Researcher: The site on our target, a bacterial ABM domain-containing protein, mixes oily side chains with charged ones on a mostly helical surface. How does a nanobody cover the former without stranding the latter away from water?

The target sequence: MIKIVAKNMLKEGHKEKFIKLAEELIEKSRQEAGCISYGLFEDINDDSILTFIEEWEDKKAIEKHNNTEHFKRIIPLLAELRVDKESNLYKEI

The starting nanobody: QVQLQESGGGLVQPGGSLRLSCAASGYTSGVYYDNWVRQAPGEGREWVSGITADGSRTYYADSVKGRFTIARDNVKNTLYLLMDSLKSDDTAVYYCARMEFDEETYDEEFYWGQGTQVTVSS

Predicted complex (target, then binder):
């Protein structure tokens, strides 16, 4: 199992649009083989930081996810709504 | 690291055609995927079309299916968008964008061109 924590630091006034785009990404990603969980979370101390927290069976599942139509279409649009991002991968110890 | 430059925009009448070009230069490391994205005045950006690095798969927004064709020439390092049956709703600045993936972290990075204006007006 690989966990992805992908922080998105949003541009001012873009939160609602980001969430709306993310709804389809979340729904379709949860249907992928090898997706254990996929969700969007708000930082409790900074509501301009929205974080995807994802769990995948293995790296092959992540590779397939990155090649899906919904990822390729939606991710560029999300990128335009953020000023920065930070993404890290974890394994359970 | 990669630089992208669009050209081929202009003024065209409804029903007309245009071909956009996006010249890529510089170095790309890892796996990548290329896109056309547009932005109409006062609107957010709208994804239009995408193509894999080898050109084997293409993708289109429903609003442009059957009218637009994405293509690439990897000898010239150039991405194209062939636009037919243009409508006033297609008026926008068109950007090419490259999404690169780090093969170890799967982090994506975007490189954008400066945009080229397409105006569909009678």
């Amino acid at each position: 199992m690989i966990k992805i924590v992908a922080k998105n630091m949003l541009k001012e006034g873009h939160k609602e649009k980001f969430i709306k785009l993310a709804e389809e990404l979340i729904e379709k990603s949860r249907q992928e083989a090898g997706c254990i969980s996929y969700g969007l979370f708000e930082d409790i101390n900074d509501d301009s930081i929205l974080t995807f927290i994802e769990e995948w069976e293995d790296k092959k599942a992540i590779e397939k996810h990155n090649n899906t139509e919904h990822f390729k279409r939606i991710i560029p649009l999300l990128a335009e709504l953020r000023v920065d991002k930070e993404s890290n991968l974890y394994k359970e110890i | 690291q990669v630089q992208l430059q669009e050209s081929g925009g202009g003024l065209v009448q409804p029903g007309g055609s245009l071909r956009l070009s996006c010249a890529a230069s510089g170095y790309t490391s890892g796996v990548y995927y290329d896109n056309w994205v547009r932005q109409a005045p006062g609107e957010g950006r709208e994804w239009v079309s995408g193509i894999t690095a080898d050109g084997s798969r293409t993708y289109y927004a429903d609003s442009v299916k059957g009218r637009f064709t994405i293509a690439r020439d990897n000898v010239k390092n150039t991405l194209y968008l062939l636009m037919d049956s243009l409508k006033s709703d297609d008026t926008a600045v068109y950007y090419c964008a490259r999404m690169e993936f780090d093969e170890e972290t799967y982090d994506e990075e975007f490189y954008w061109g400066q945009g080229t204006q397409v105006t569909v007006s009678s």

Modeller: The structures are predictions, and every binding change is computed from them rather than measured. Numbering is sequential along each chain, not by an antibody scheme.

Researcher: Binder Thr52, in CDR2, only grazes target Lys72. Any binding benefit from T52D?

Modeller: Yes, a predicted benefit. Asp52 forms a salt bridge with that lysine, and pairing opposite charges probably explains the gain. This mutant becomes the running best.

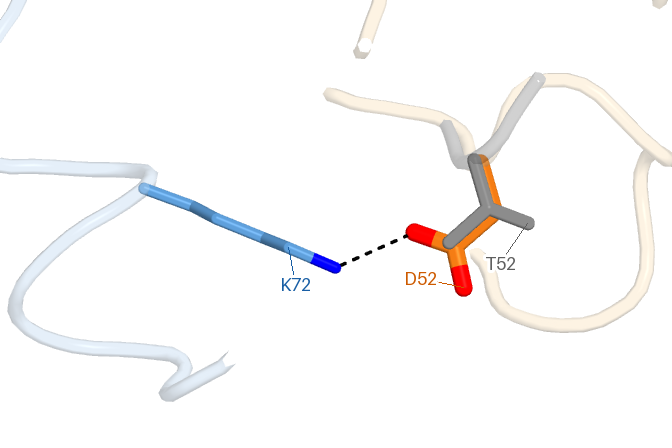
T52D beside target Lys72, with the old side chain gray, the new one orange and target residues blue. Dashes in these pictures mark polar contacts in a single prediction; the text follows the consensus of the predictions, so the two can differ.

Researcher: In CDR3, Asp107 pairs with target Lys85 and hydrogen-bonds to target Ser87. Quick check on D107Q: gain, loss, or wash?

Modeller: A predicted wash, so Asp107 stays. Glutamine rests against the serine without either polar interaction, suggesting that those add little.

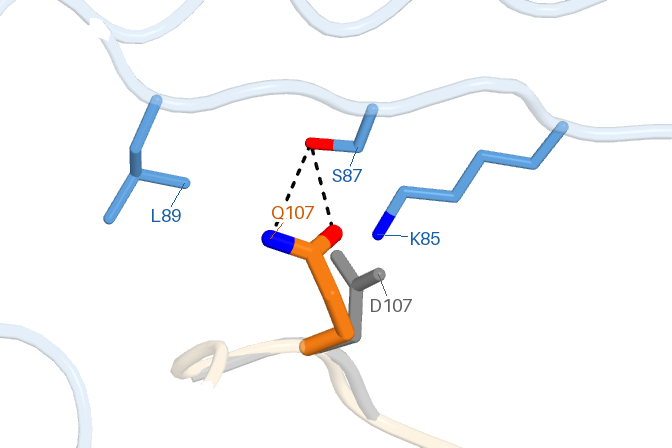
D107Q with target Lys85, Ser87 and Leu89.

Researcher: Arg57, in CDR2, hydrogen-bonds to target Asn67 but sits near target Lys72, another positive charge. Which direction does binding move with R57Q?

Modeller: Neither way, as modelled, and Arg57 remains. Glutamine makes no lasting target contact, so relief from repulsion may offset the lost bond.

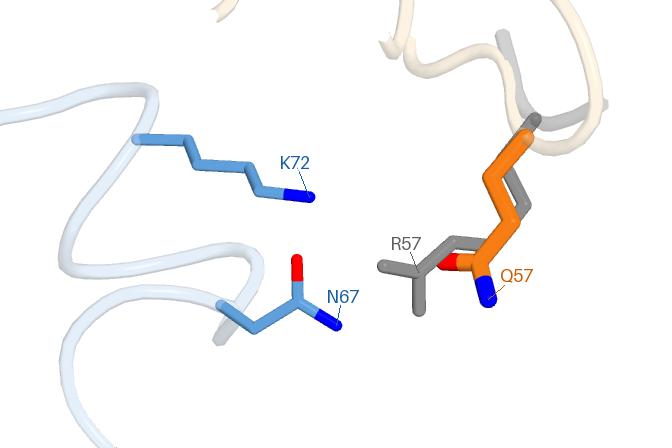
R57Q with target Asn67 and Lys72.

Researcher: Tyr106, in CDR3, lies against target Lys59, Ile62, Glu63 and Leu89, and hydrogen-bonds to that glutamate. If we swap in Y106N, does the binder hold on any differently?

Modeller: Yes, it is predicted to lose hold, so tyrosine stays. Asparagine reaches only the leucine and is probably too small and polar for this patch. Binder Met99 and Phe101 also lose contact with target Lys72 and Phe71 respectively, while binder Glu103 comes near the like-charged target Glu63.

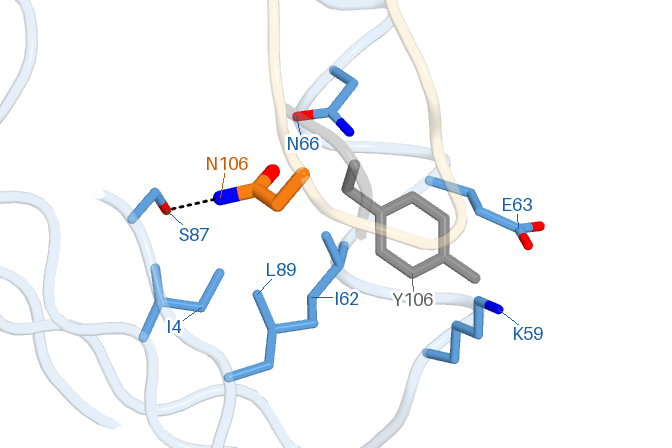
Y106N with target residues including Lys59, Ile62, Glu63 and Leu89.

Researcher: Binder Asp52 has its salt bridge to target Lys72. Relative to the running best, is the D52S mutant tighter or looser?

Modeller: Looser, by prediction, and it is set aside. Short, neutral serine has no stable contact with the target, which supports a role for the charge pair.

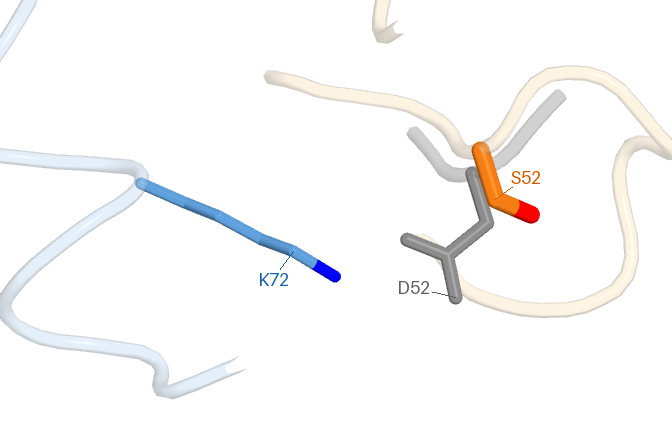
D52S with target Lys72.

Researcher: Tyr33, in CDR1, leans on target Lys72. Does Y33F sacrifice binding strength?

Modeller: No, computed strength improves, and the mutation is carried forward. Phenylalanine touches the same lysine, so the contacts don't explain the gain, though the hydroxyl appears dispensable.

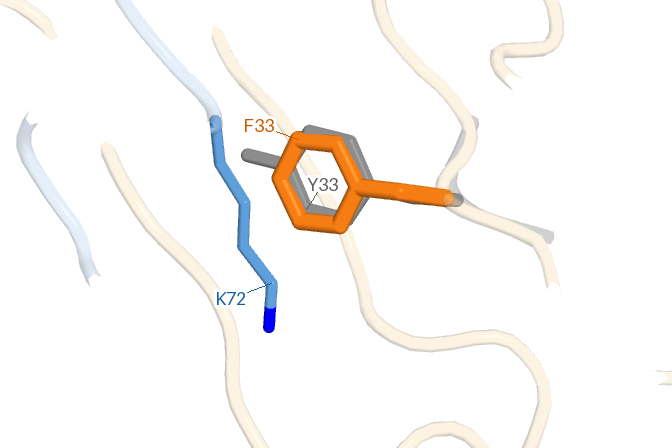
Y33F with target Lys72.

Researcher: Phe101, in CDR3, sits against target Asn66 and Phe71. Any benefit from F101I?

Modeller: Yes, a predicted one, and Ile101 joins the running best. It keeps both neighbours, while binder Asp107 loses its salt bridge to target Lys85. A smaller, branched hydrophobe may fit more easily, but the contacts leave the cause open.

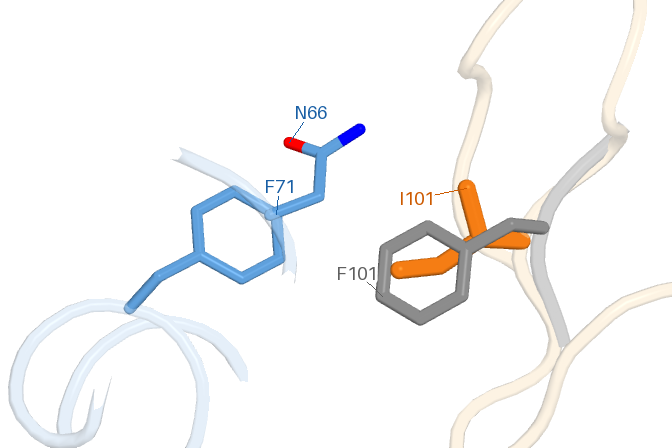
F101I with target Asn66 and Phe71.

Researcher: Back to binder Asp52, paired with target Lys72. Is D52Q a gain, a loss, or a wash?

Modeller: A large predicted loss, so aspartate stays. Glutamine hydrogen-bonds to the lysine, apparently a poor substitute for a charge pair. Binder Arg57 no longer sits near that lysine or bonds to the backbone of target Asn67, and binder Tyr59 loses its hydrogen bond to the lysine. That wider disruption may add to the cost.

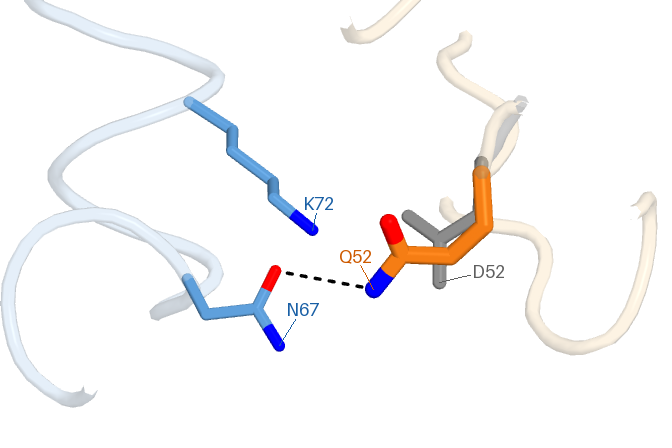
D52Q with target Asn67 and Lys72.

Researcher: In the running best, Arg57 bonds to the backbone of target Asn67, close to target Lys72. In which direction does R57L take binding?

Modeller: Sharply downward in the prediction, and it is dropped. Leucine finds no consistent contact, but neither does the harmless glutamine, so the lost bond alone is no explanation. The position may need a polar side chain, although the two mutations arise in different backgrounds. Binder Asp107 regains its bridge to target Lys85 without rescuing the mutant.

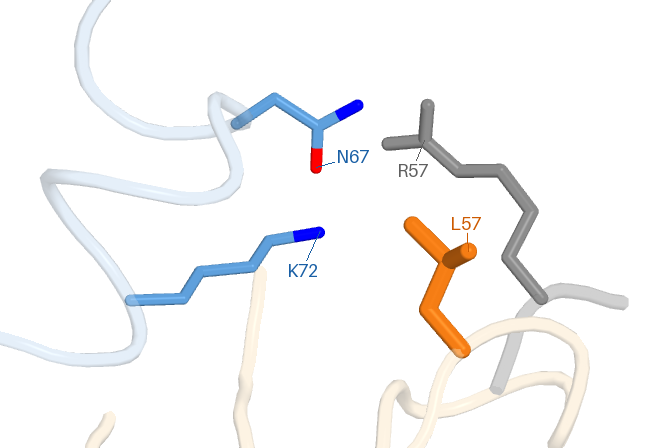
R57L with target Asn67 and Lys72.

Researcher: Glu108, in CDR3, touches target Ile75 and Lys85 and forms salt bridges with target Arg82 and Lys85. Does swapping in E108F change the binder's hold?

Modeller: Yes, the modelled hold weakens, so Glu108 stays. Phenylalanine meets target Phe71, Ile75 and Lys85, with a backbone hydrogen bond to the last, but cannot form salt bridges. Binder Asp107 again pairs with that lysine, while binder Arg57 and Ile101 let go of target Asn67 and Phe71 respectively. The bulky ring may be displacing its neighbours.

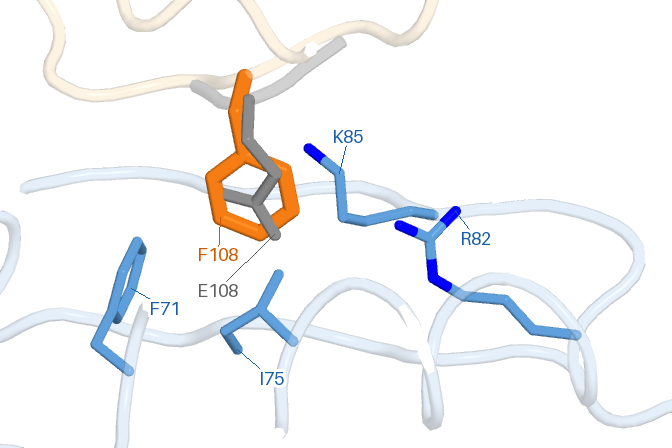
E108F with target Phe71, Ile75, Arg82 and Lys85.

Researcher: Phe110, also in CDR3, covers target Ile75, Pro76 and Ala79. Is F110V tighter or looser than the running best?

Modeller: Tighter, as predicted, and it is kept. Valine retains the proline and alanine contacts. Target Lys85 gains a salt bridge from binder Asp107 and a backbone hydrogen bond with binder Glu108, and framework Trp112 reaches target Pro76, though binder Arg57 loses its bond to target Asn67. Less bulk plausibly lets the surrounding residues settle closer.

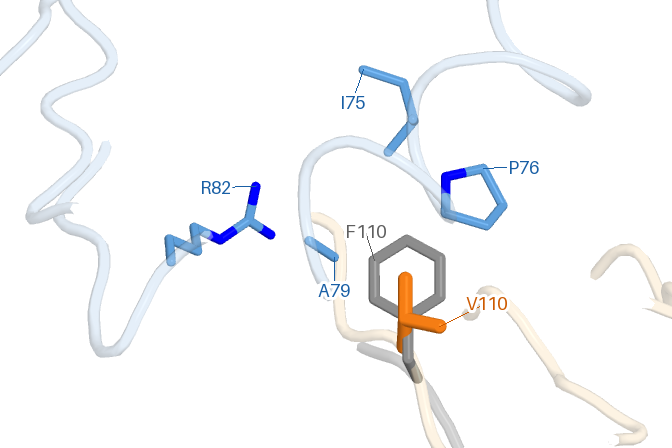
F110V with target Ile75, Pro76, Ala79 and Arg82.

Researcher: Binder Tyr106 still spans target Lys59, Ile62, Glu63 and Leu89. Does Y106V sacrifice strength?

Modeller: Yes, predicted strength falls, so it is not adopted. Valine touches only the isoleucine and leucine, although binder Glu104 gains a backbone hydrogen bond to target Lys59. Being hydrophobic seems insufficient without the ring's reach.

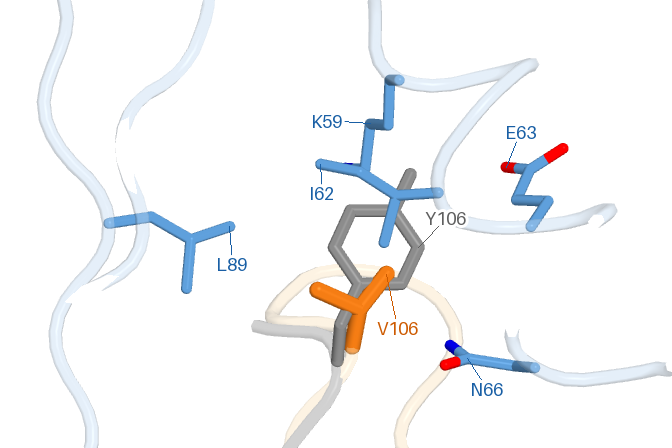
Y106V with target Lys59, Ile62, Glu63, Asn66 and Leu89.

Researcher: Binder Asp52 still pairs with target Lys72. Any benefit from D52S in this newer background?

Modeller: None. It is again a predicted liability, and Asp52 stays. Serine fails to engage the lysine, and binder Tyr59 loses its hydrogen bond there too, suggesting that aspartate also helps position it.

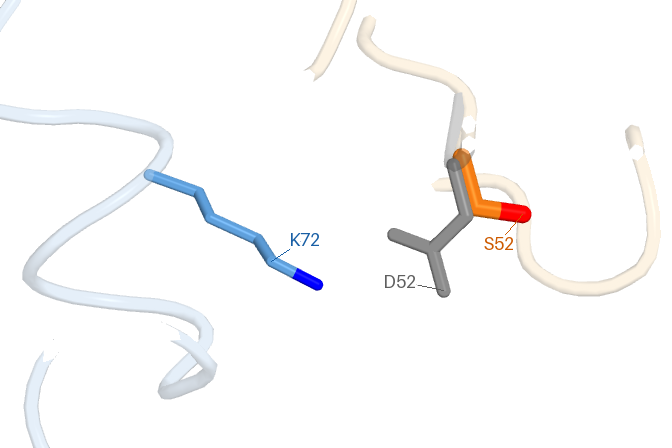
D52S beside target Lys72.

Researcher: Y106T replaces the binder ring lying across target Lys59, Ile62, Glu63 and Leu89. Gain, loss, or wash?

Modeller: A computed loss, leaving the running best unchanged. Threonine keeps the lysine and isoleucine but misses the glutamate and leucine. A new backbone hydrogen bond between binder Glu104 and target Lys59 apparently cannot make up for the reduced coverage.

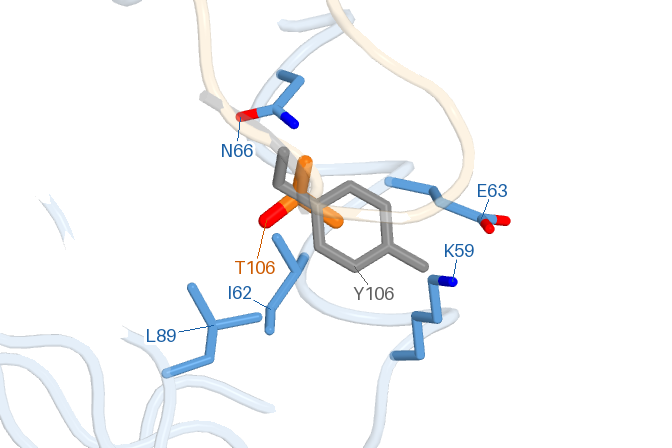
Y106T with target Lys59, Ile62, Glu63, Asn66 and Leu89.

Researcher: On that same patch, binder Tyr106 hydrogen-bonds to target Glu63. Which way does binding go with Y106F?

Modeller: No change is predicted, and tyrosine is retained. Phenylalanine loses the hydrogen bond but covers the same residues, so the ring probably supplies most of this position's value.

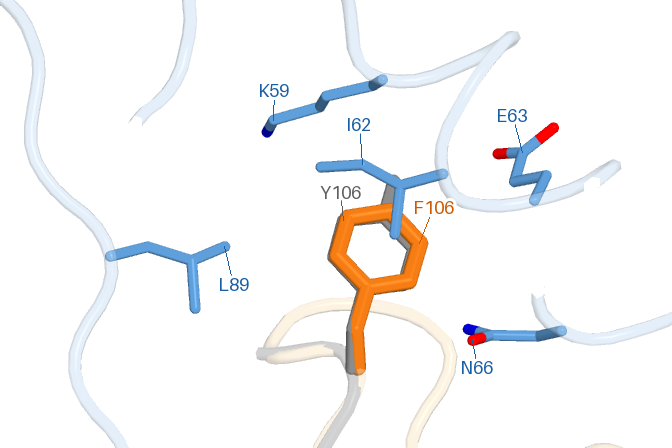
Y106F with target Lys59, Ile62, Glu63, Asn66 and Leu89.

Researcher: Binder Glu108 now touches target Ile75 and Lys85, with a backbone hydrogen bond to that lysine and a salt bridge to target Arg82. With E108P, does the binder hold on differently?

Modeller: Not really; the expected hold is about the same, and Glu108 remains. Proline gives up the polar interactions and nestles against target Phe71 and Ile75. Compact nonpolar contact may compensate, which suggests that lost charge alone does not explain E108F.

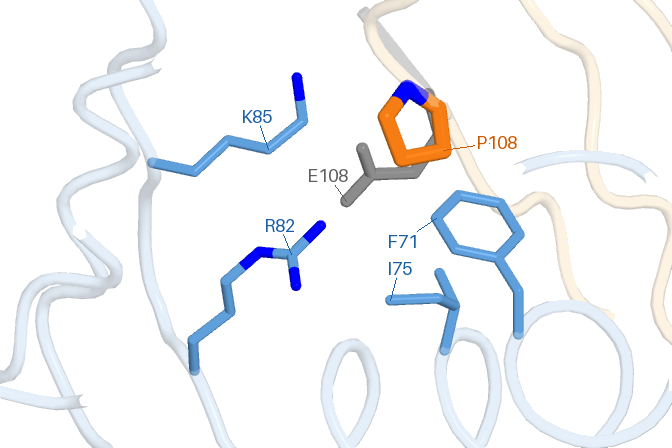
E108P with target Phe71, Ile75, Arg82 and Lys85.

Researcher: Which design is best overall?

Modeller: The one carrying T52D, Y33F, F101I and F110V. It is predicted to bind far better than the start, with a confidently modelled interface.

Its sequence: QVQLQESGGGLVQPGGSLRLSCAASGYTSGVYFDNWVRQAPGEGREWVSGIDADGSRTYYADSVKGRFTIARDNVKNTLYLLMDSLKSDDTAVYYCARMEIDEETYDEEVYWGQGTQVTVSS

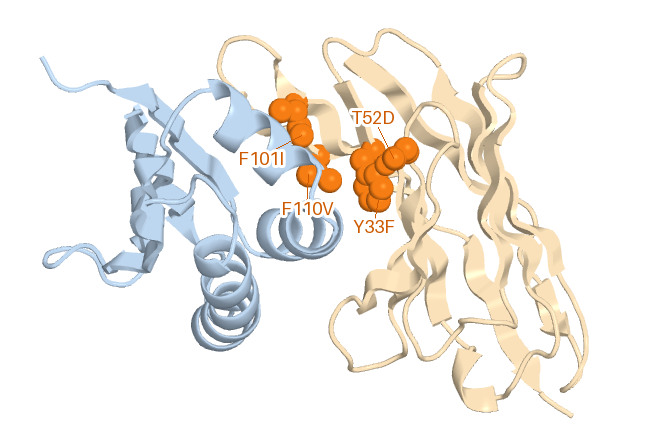
The final complex, with the target pale blue, the binder pale orange and side chains that differ from the start as orange spheres.

Researcher: What does this target want from a binder?

Modeller: The predictions favor a negative charge at binder position 52, facing target Lys72, with binder Phe33, Tyr59 and Met99 around the same lysine. They also favor an aromatic ring at binder position 106, spanning target Lys59, Ile62, Glu63 and Leu89. At binder positions 101 and 110, smaller branched hydrophobes fare better than phenylalanine. Framework Arg45, Trp47 and Trp112 extend the interface, though their contribution is untested.

Some binder charges look negotiable, since positions 57 and 107 tolerate glutamine and 108 tolerates proline. The predictions argue against neutral replacements at 52, small side chains at 106, leucine at 57 and a bulky ring at 108.